The target was the chaperone NapD from Parasutterella, possibly just one domain of it. The site lay mainly on its strands, where hydrophobic Tyr3, Ala5, Val7, Ile41, Ile43, Val71 and Ala72 sat among polar and charged residues such as Glu29, His32, Asp34, Arg39, Glu45 and Asn74.

Target sequence: MNYSALVVSSAPGRFPEMLKAIESLSNVEIHHKDEKTCRCIVIIEGEDIGVEMDKFKEISALDEVVDASLVAHNFEESAEITPIQDLTRLN

Starting binder sequence: SRYKLVRVLRLAVRIARVADNFLEVAGKTQDAFDIIRRSFPEPPEDIREVMRSFMRVVRERLN

The binder was a 63-residue minibinder that faced the site with the first two of its three helices. Each step mutated the baseline, meaning the best binder so far. All structures and binding outcomes here were computed, not measured.

## Step 1: I35M and F40S

The I35M and F40S variant was predicted to bind less strongly than the baseline, the starting design. Binder Ile35, on helix 2, had nestled against target Val7, His32, Asp34, Arg39 and Ile41, while Phe40 in the following loop leaned on target His32. The variant had no reliable placement. Flexible methionine may have filled the hollow less well than branched isoleucine, though losing the aromatic ring could also have mattered.

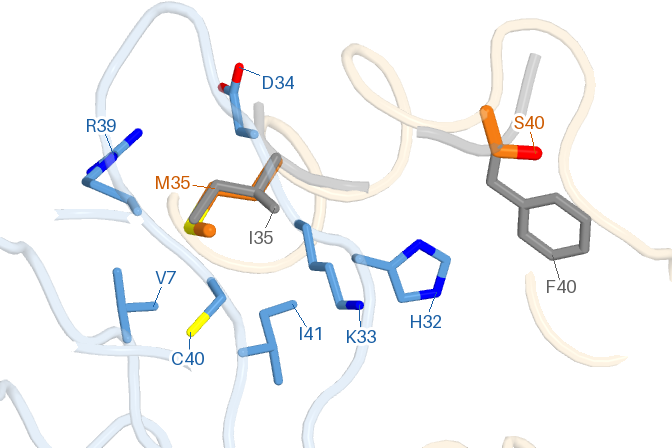
I35M and F40S near target Val7, His32 and Ile41, with old side chains gray, new ones orange and target residues blue. In every panel, a dashed line is a polar contact in that particular model; the text follows the consensus of the predictions, so the two can differ.

## Step 2: T29I and S39E

According to the structural model, T29I with S39E increased binding, and both entered the baseline. On helix 2, position 29 only grazed target Val71 before and after. Binder Glu39 kept serine's hydrogen bond to target His32, packed against that ring and reached the backbone of target Lys33. Its longer side chain was the likelier source of the gain, although it was not tested alone.

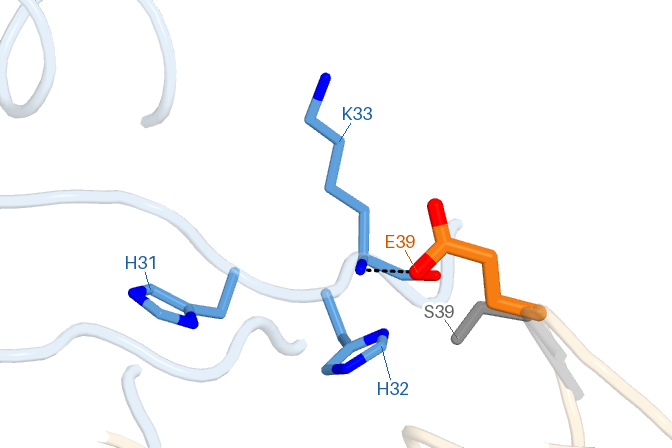
S39E beside target His31, His32 and Lys33.

## Step 3: A12V and I36L

For predicted binding, A12V with I36L was severely detrimental. Binder Ala12, on helix 1, had brushed target Val71 and Ala72, and Ile36 had rested on target His32 and Ile41. No dependable complex emerged. Valine may have crowded a tight spot, or leucine's different branching may have spoiled the fit of helix 2.

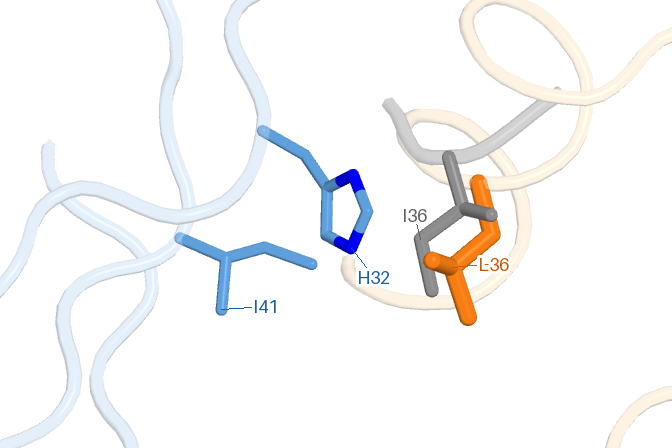
I36L beside target His32 and Ile41.

## Step 4: L11A

L11A was expected to raise affinity, and it was carried forward. Leucine and alanine at this helix 1 position both packed against target Asn74, so the contacts did not explain the gain. Perhaps a methyl group, which also favors helix formation, fitted beside the polar amide more comfortably than a bulky hydrophobic group.

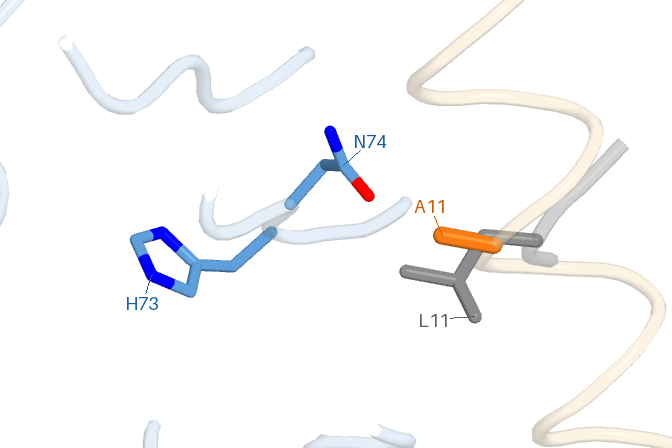
L11A beside target His73 and Asn74.

## Step 5: A12K and D34E

With A12K and D34E, predicted binding got much worse. Binder Ala12 had lightly touched target Val71 and Ala72, and Asp34 on helix 2 had just reached target Arg39. The variant's position was uncertain. Because D34E preserved the charge, suspicion fell on the long, charged lysine beside a hydrophobic patch. As in step 3, a larger residue at 12 accompanied a steep loss.

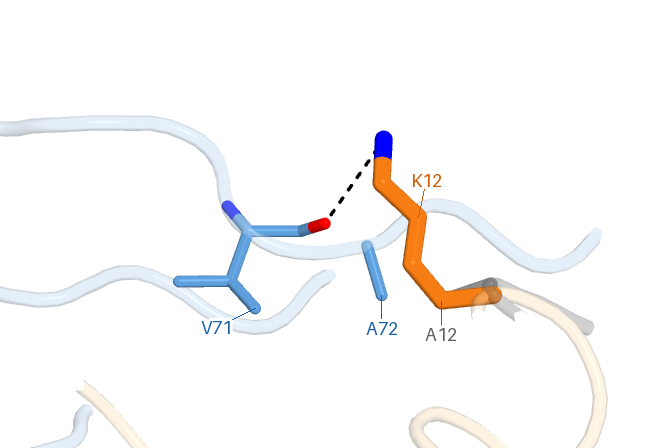
A12K beside target Val71 and Ala72.

## Step 6: K4L, L5V and E39A

The K4L, L5V and E39A variant seemed, in the prediction, to bind far less strongly than the baseline. Binder Lys4, on helix 1, had formed salt bridges with target Glu29 and Glu45 while lying against target Tyr3 and Ile43. Binder Leu5 had packed on target His31 and Ile43. No trustworthy pose remained, plausibly because leucine could not replace the salt bridges and alanine could not make Glu39's hydrogen bonds.

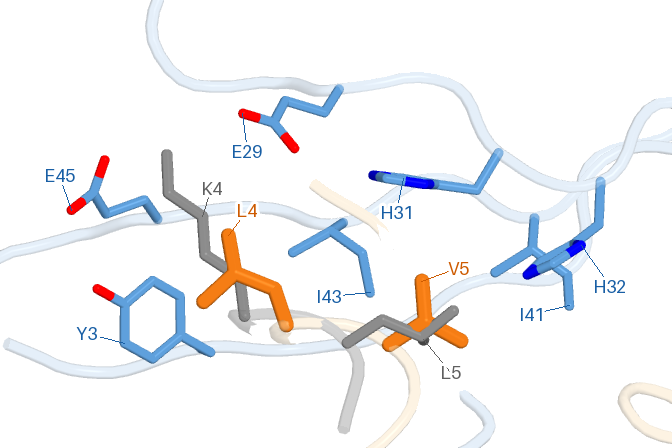
K4L and L5V near target Tyr3, Glu29, His31, Ile43 and Glu45.

## Step 7: K4N and A11S

In the model, K4N with A11S sharply decreased binding. Binder Asn4, short and neutral, still touched target Tyr3 but lost both salt bridges and the packing on target Ile43. New hydrogen bonds appeared, from binder Ser11 to the backbone of target His73 and from the backbone of binder Ser1 to target Glu29. They apparently did not make up for the missing lysine.

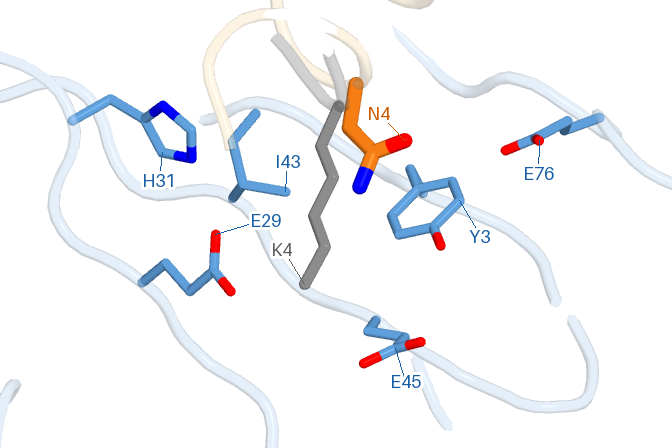
K4N near target Tyr3, Glu29, Ile43 and Glu45.

## Step 8: L5E and A11M

L5E with A11M was strongly detrimental to computed binding. Binder Glu5 hydrogen-bonded to target His31 and His32 and stayed against target Ile43, while binder Arg7 gained a hydrogen bond to target Asn74. Met11 only skimmed target His73 and Asn74. The cost of stripping water from a carboxylate beside isoleucine, or renewed bulk at 11, may have outweighed the added bonds.

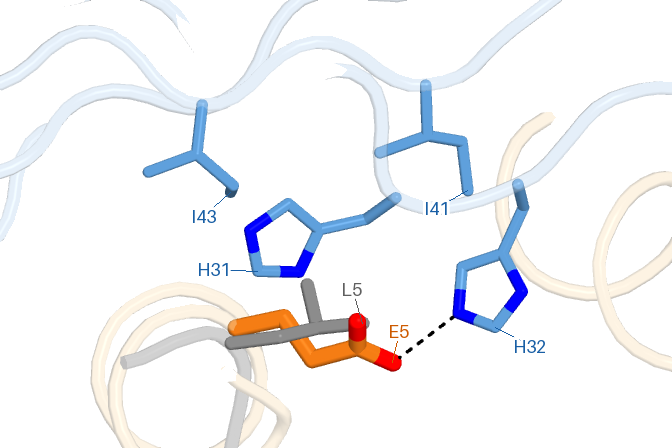
L5E near target His31, His32, Ile41 and Ile43.

## Step 9: P44A

P44A was expected to leave affinity about the same, and the baseline kept its proline. Neither residue made lasting contact with the target from this binder loop, so proline's rigidity seemed to matter little to the interface.

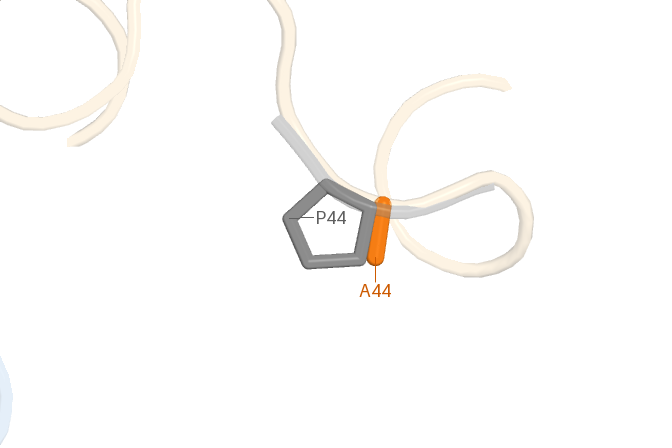
P44A, with no target residue near enough to draw.

## Step 10: Y3M and V8Q

When it came to Y3M with V8Q, modelled binding got much worse. On helix 1, binder Tyr3 had made no steady contact, whereas Val8 had sat among target Tyr3, Ala5 and Ala72. The variant could not be placed with confidence. Putting a longer, polar glutamine into that hydrophobic patch was the more probable cause.

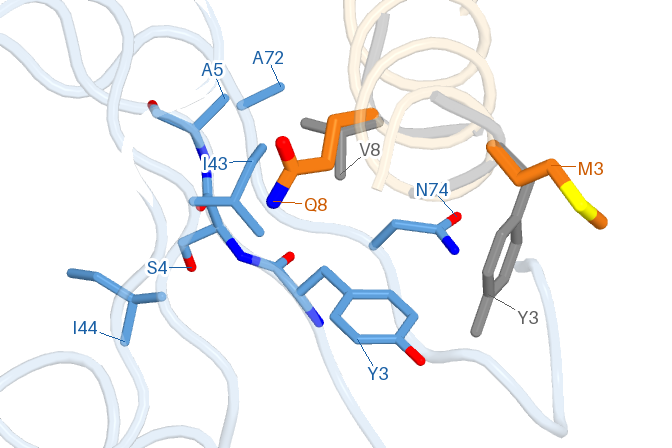
V8Q and Y3M near target Tyr3, Ala5 and Ala72, with the variant laid onto the earlier design's pose.

## Step 11: I15R, F40E and V50I

The I15R, F40E and V50I variant was predicted to bind more strongly than the baseline and replaced it. Position 15, on helix 1, still only grazed target Ile84, and position 50, on helix 3, stayed off the interface. Binder Glu40 packed on target His32 as phenylalanine had, so an aromatic ring seemed unnecessary there. Binder Leu5 lost its packing on target Ile43. These contacts offered no clear reason for the improvement.

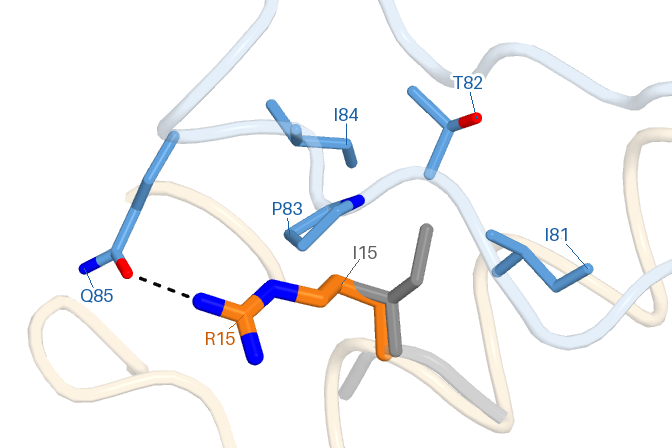
I15R near target Ile81 through Gln85.

## Step 12: R37L and S53E

According to the model, R37L with S53E left binding essentially unaffected, and the pair was not kept. These positions, on helices 2 and 3, had no sustained target contact in either form, which probably explained their tolerance of altered charge.

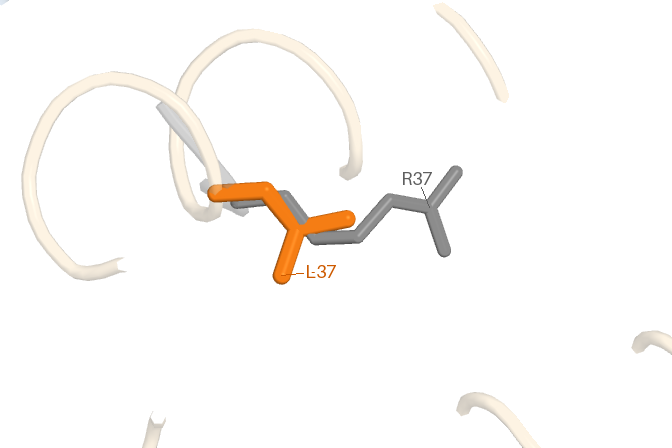
R37L, with no target residue close enough to show.

## Step 13: D31W and A32Y

For predicted binding, D31W with A32Y was highly detrimental. Binder Asp31 had formed a salt bridge with target Arg39, and Ala32 had fitted against target Val71. No convincing pose was found. The two large rings removed a charge pair and may have propped helix 2 away from the strands.

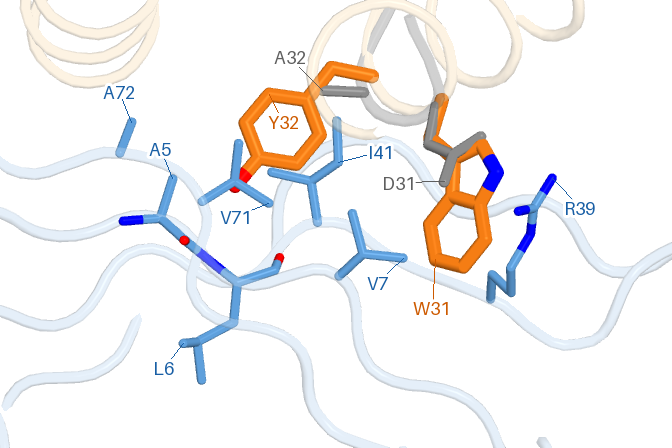
D31W and A32Y near target Val7, Arg39, Ile41 and Val71.

## Step 14: R7I, A11L, R15A and I29K

Together, R7I, A11L, R15A and I29K were expected to lower affinity greatly. Binder Arg7 had hydrogen-bonded to target Asn74 and lain against target Glu76, while the other three made only glancing contacts. The variant's placement was unreliable. Isoleucine could not supply that hydrogen bond, and A11L undid the gain of step 4, but four simultaneous changes left the cause open.

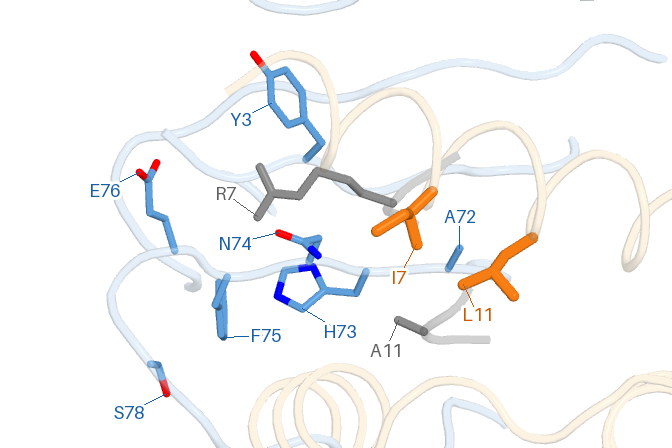
R7I and A11L near target His73, Asn74 and Glu76.

## Step 15: K4L, A11G and V25Y

With K4L, A11G and V25Y, computed binding fell a long way. Binder Leu4 retained only the contact with target Tyr3. Gly11 brushed target Ile81 instead of His73 and Asn74, and Tyr25, on helix 2, made faint new contact with target Val71 and Ala72. Glycine may have loosened helix 1, but the lost salt bridges at position 4 echoed steps 6 and 7.

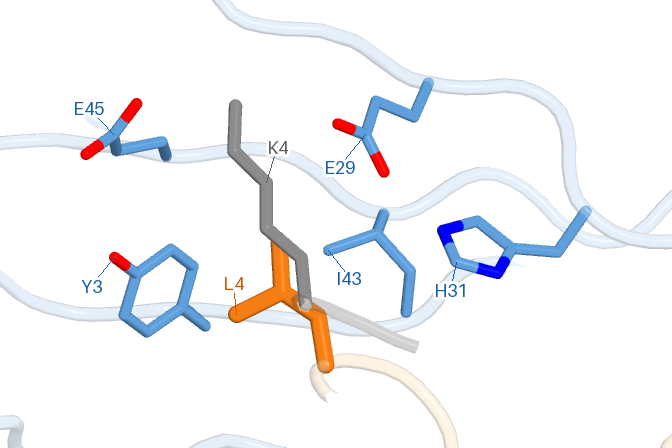
K4L near target Tyr3, Glu29, Ile43 and Glu45.

## Step 16: A12G, R37L, D46E and R56Q

The A12G, R37L, D46E and R56Q variant appeared in the prediction to bind more strongly, and all four were carried forward. Only position 12 met the target, where packing on Ala72 dwindled to a light touch. Position 37 and the two helix 3 sites had no steady contact. Glycine may have relieved crowding, consistent with the valine and lysine results, though the distant mutations could have contributed.

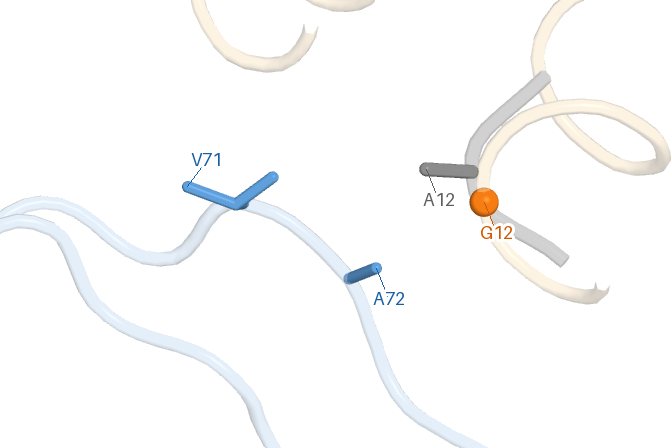
A12G beside target Val71 and Ala72.

## Step 17: R7S and E39T

In the structural model, R7S with E39T increased binding, giving a new baseline. Binder Arg7 had by then formed salt bridges with target Glu76 and Glu77, and serine traded them for a hydrogen bond to target Asn74. Binder Thr39 kept the hydrogen bond and packing with target His32, lost the bond to the Lys33 backbone and added packing on target Asp34. Binder Leu5 regained target Ile43. Short hydroxyl side chains may have fitted more snugly, and E39T also removed a negative charge near target Asp34.

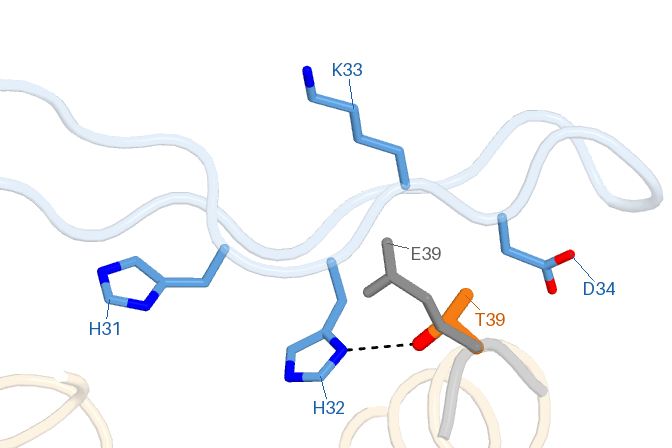
E39T beside target His32, Lys33 and Asp34.

## Step 18: Y3E and S7T

Y3E with S7T was detrimental to predicted binding. Binder Tyr3, which had come to pack on the target's own Tyr3, lost that contact as glutamate. Binder Thr7 leaned on the same target ring but lacked serine's hydrogen bond to target Asn74. Either loss could have outweighed the extra packing of binder Val8 on target Ser4 and His73.

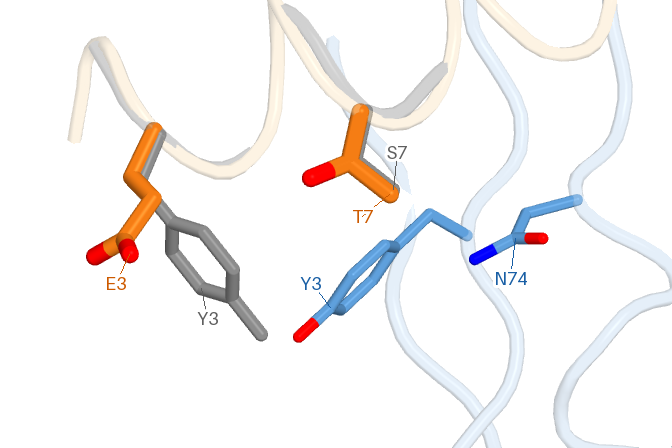
Y3E and S7T near target Tyr3 and Asn74, with the old binder laid onto the new pose.

## Step 19: Y3F, L5V and A32T

Y3F, L5V and A32T were together expected to lower affinity. Binder Phe3 made only slight contact with target Tyr3, while Val5 kept target Ile43 and added His31. Binder Thr32 packed on target Ile41 instead of Val71, which binder Lys28 now touched. The larger residue at 32 may have nudged helix 2, although the weaker ring contact was another candidate.

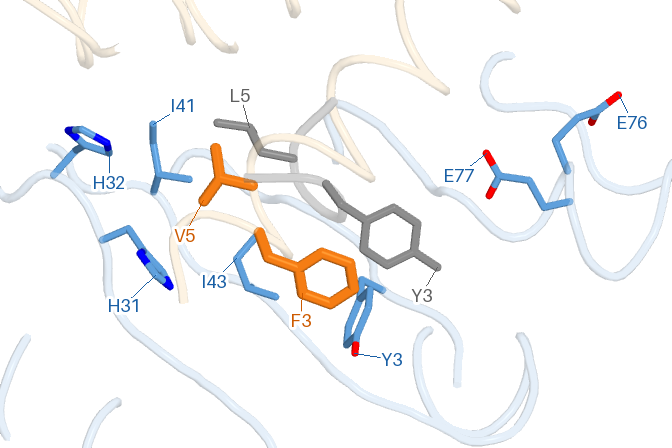
L5V and Y3F near target Tyr3, His31 and Ile43.

## What the target wants from a binder

The best design came from step 17 and also carried mutations from steps 2, 4, 11 and 16. It had a confidently modelled interface and was predicted to bind far better than the start.

Final binder sequence: SRYKLVSVLRAGVRRARVADNFLEVAGKIQDAFDIILRTEPEPPEEIREIMRSFMQVVRERLN

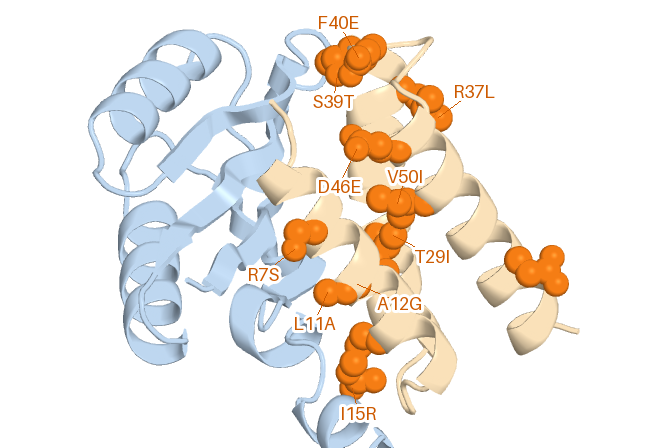
The final complex, with the target pale blue, the binder pale orange and side chains that differ from the start as orange spheres.

On binder helix 1, the predictions favored a long, positive Lys4 bridging target Glu29 and Glu45, with hydrophobic Leu5 on target Ile43 and Val8 among target Tyr3, Ala5 and Ala72. Binder Tyr3 added packing on target Tyr3. They also favored small residues along this face: serine at 7 to hydrogen-bond with target Asn74, alanine at 11, and glycine or alanine at 12.

On helix 2, they favored a small Ala32 against target Val71 and branched, hydrophobic Ile35 and Ile36 over target Ile41 and His32. Binder Arg38, never mutated, paired with target Asp34. Position 39 suited a hydrogen-bonding partner for target His32, with threonine in the best design and Glu40 packing alongside.

The predictions argued against removing the charge at 4, putting polar side chains at 5 or 8, and adding bulk at 11, 12 or 32. Most of these lessons were inferred from combined mutations, and only L11A isolated a predicted gain.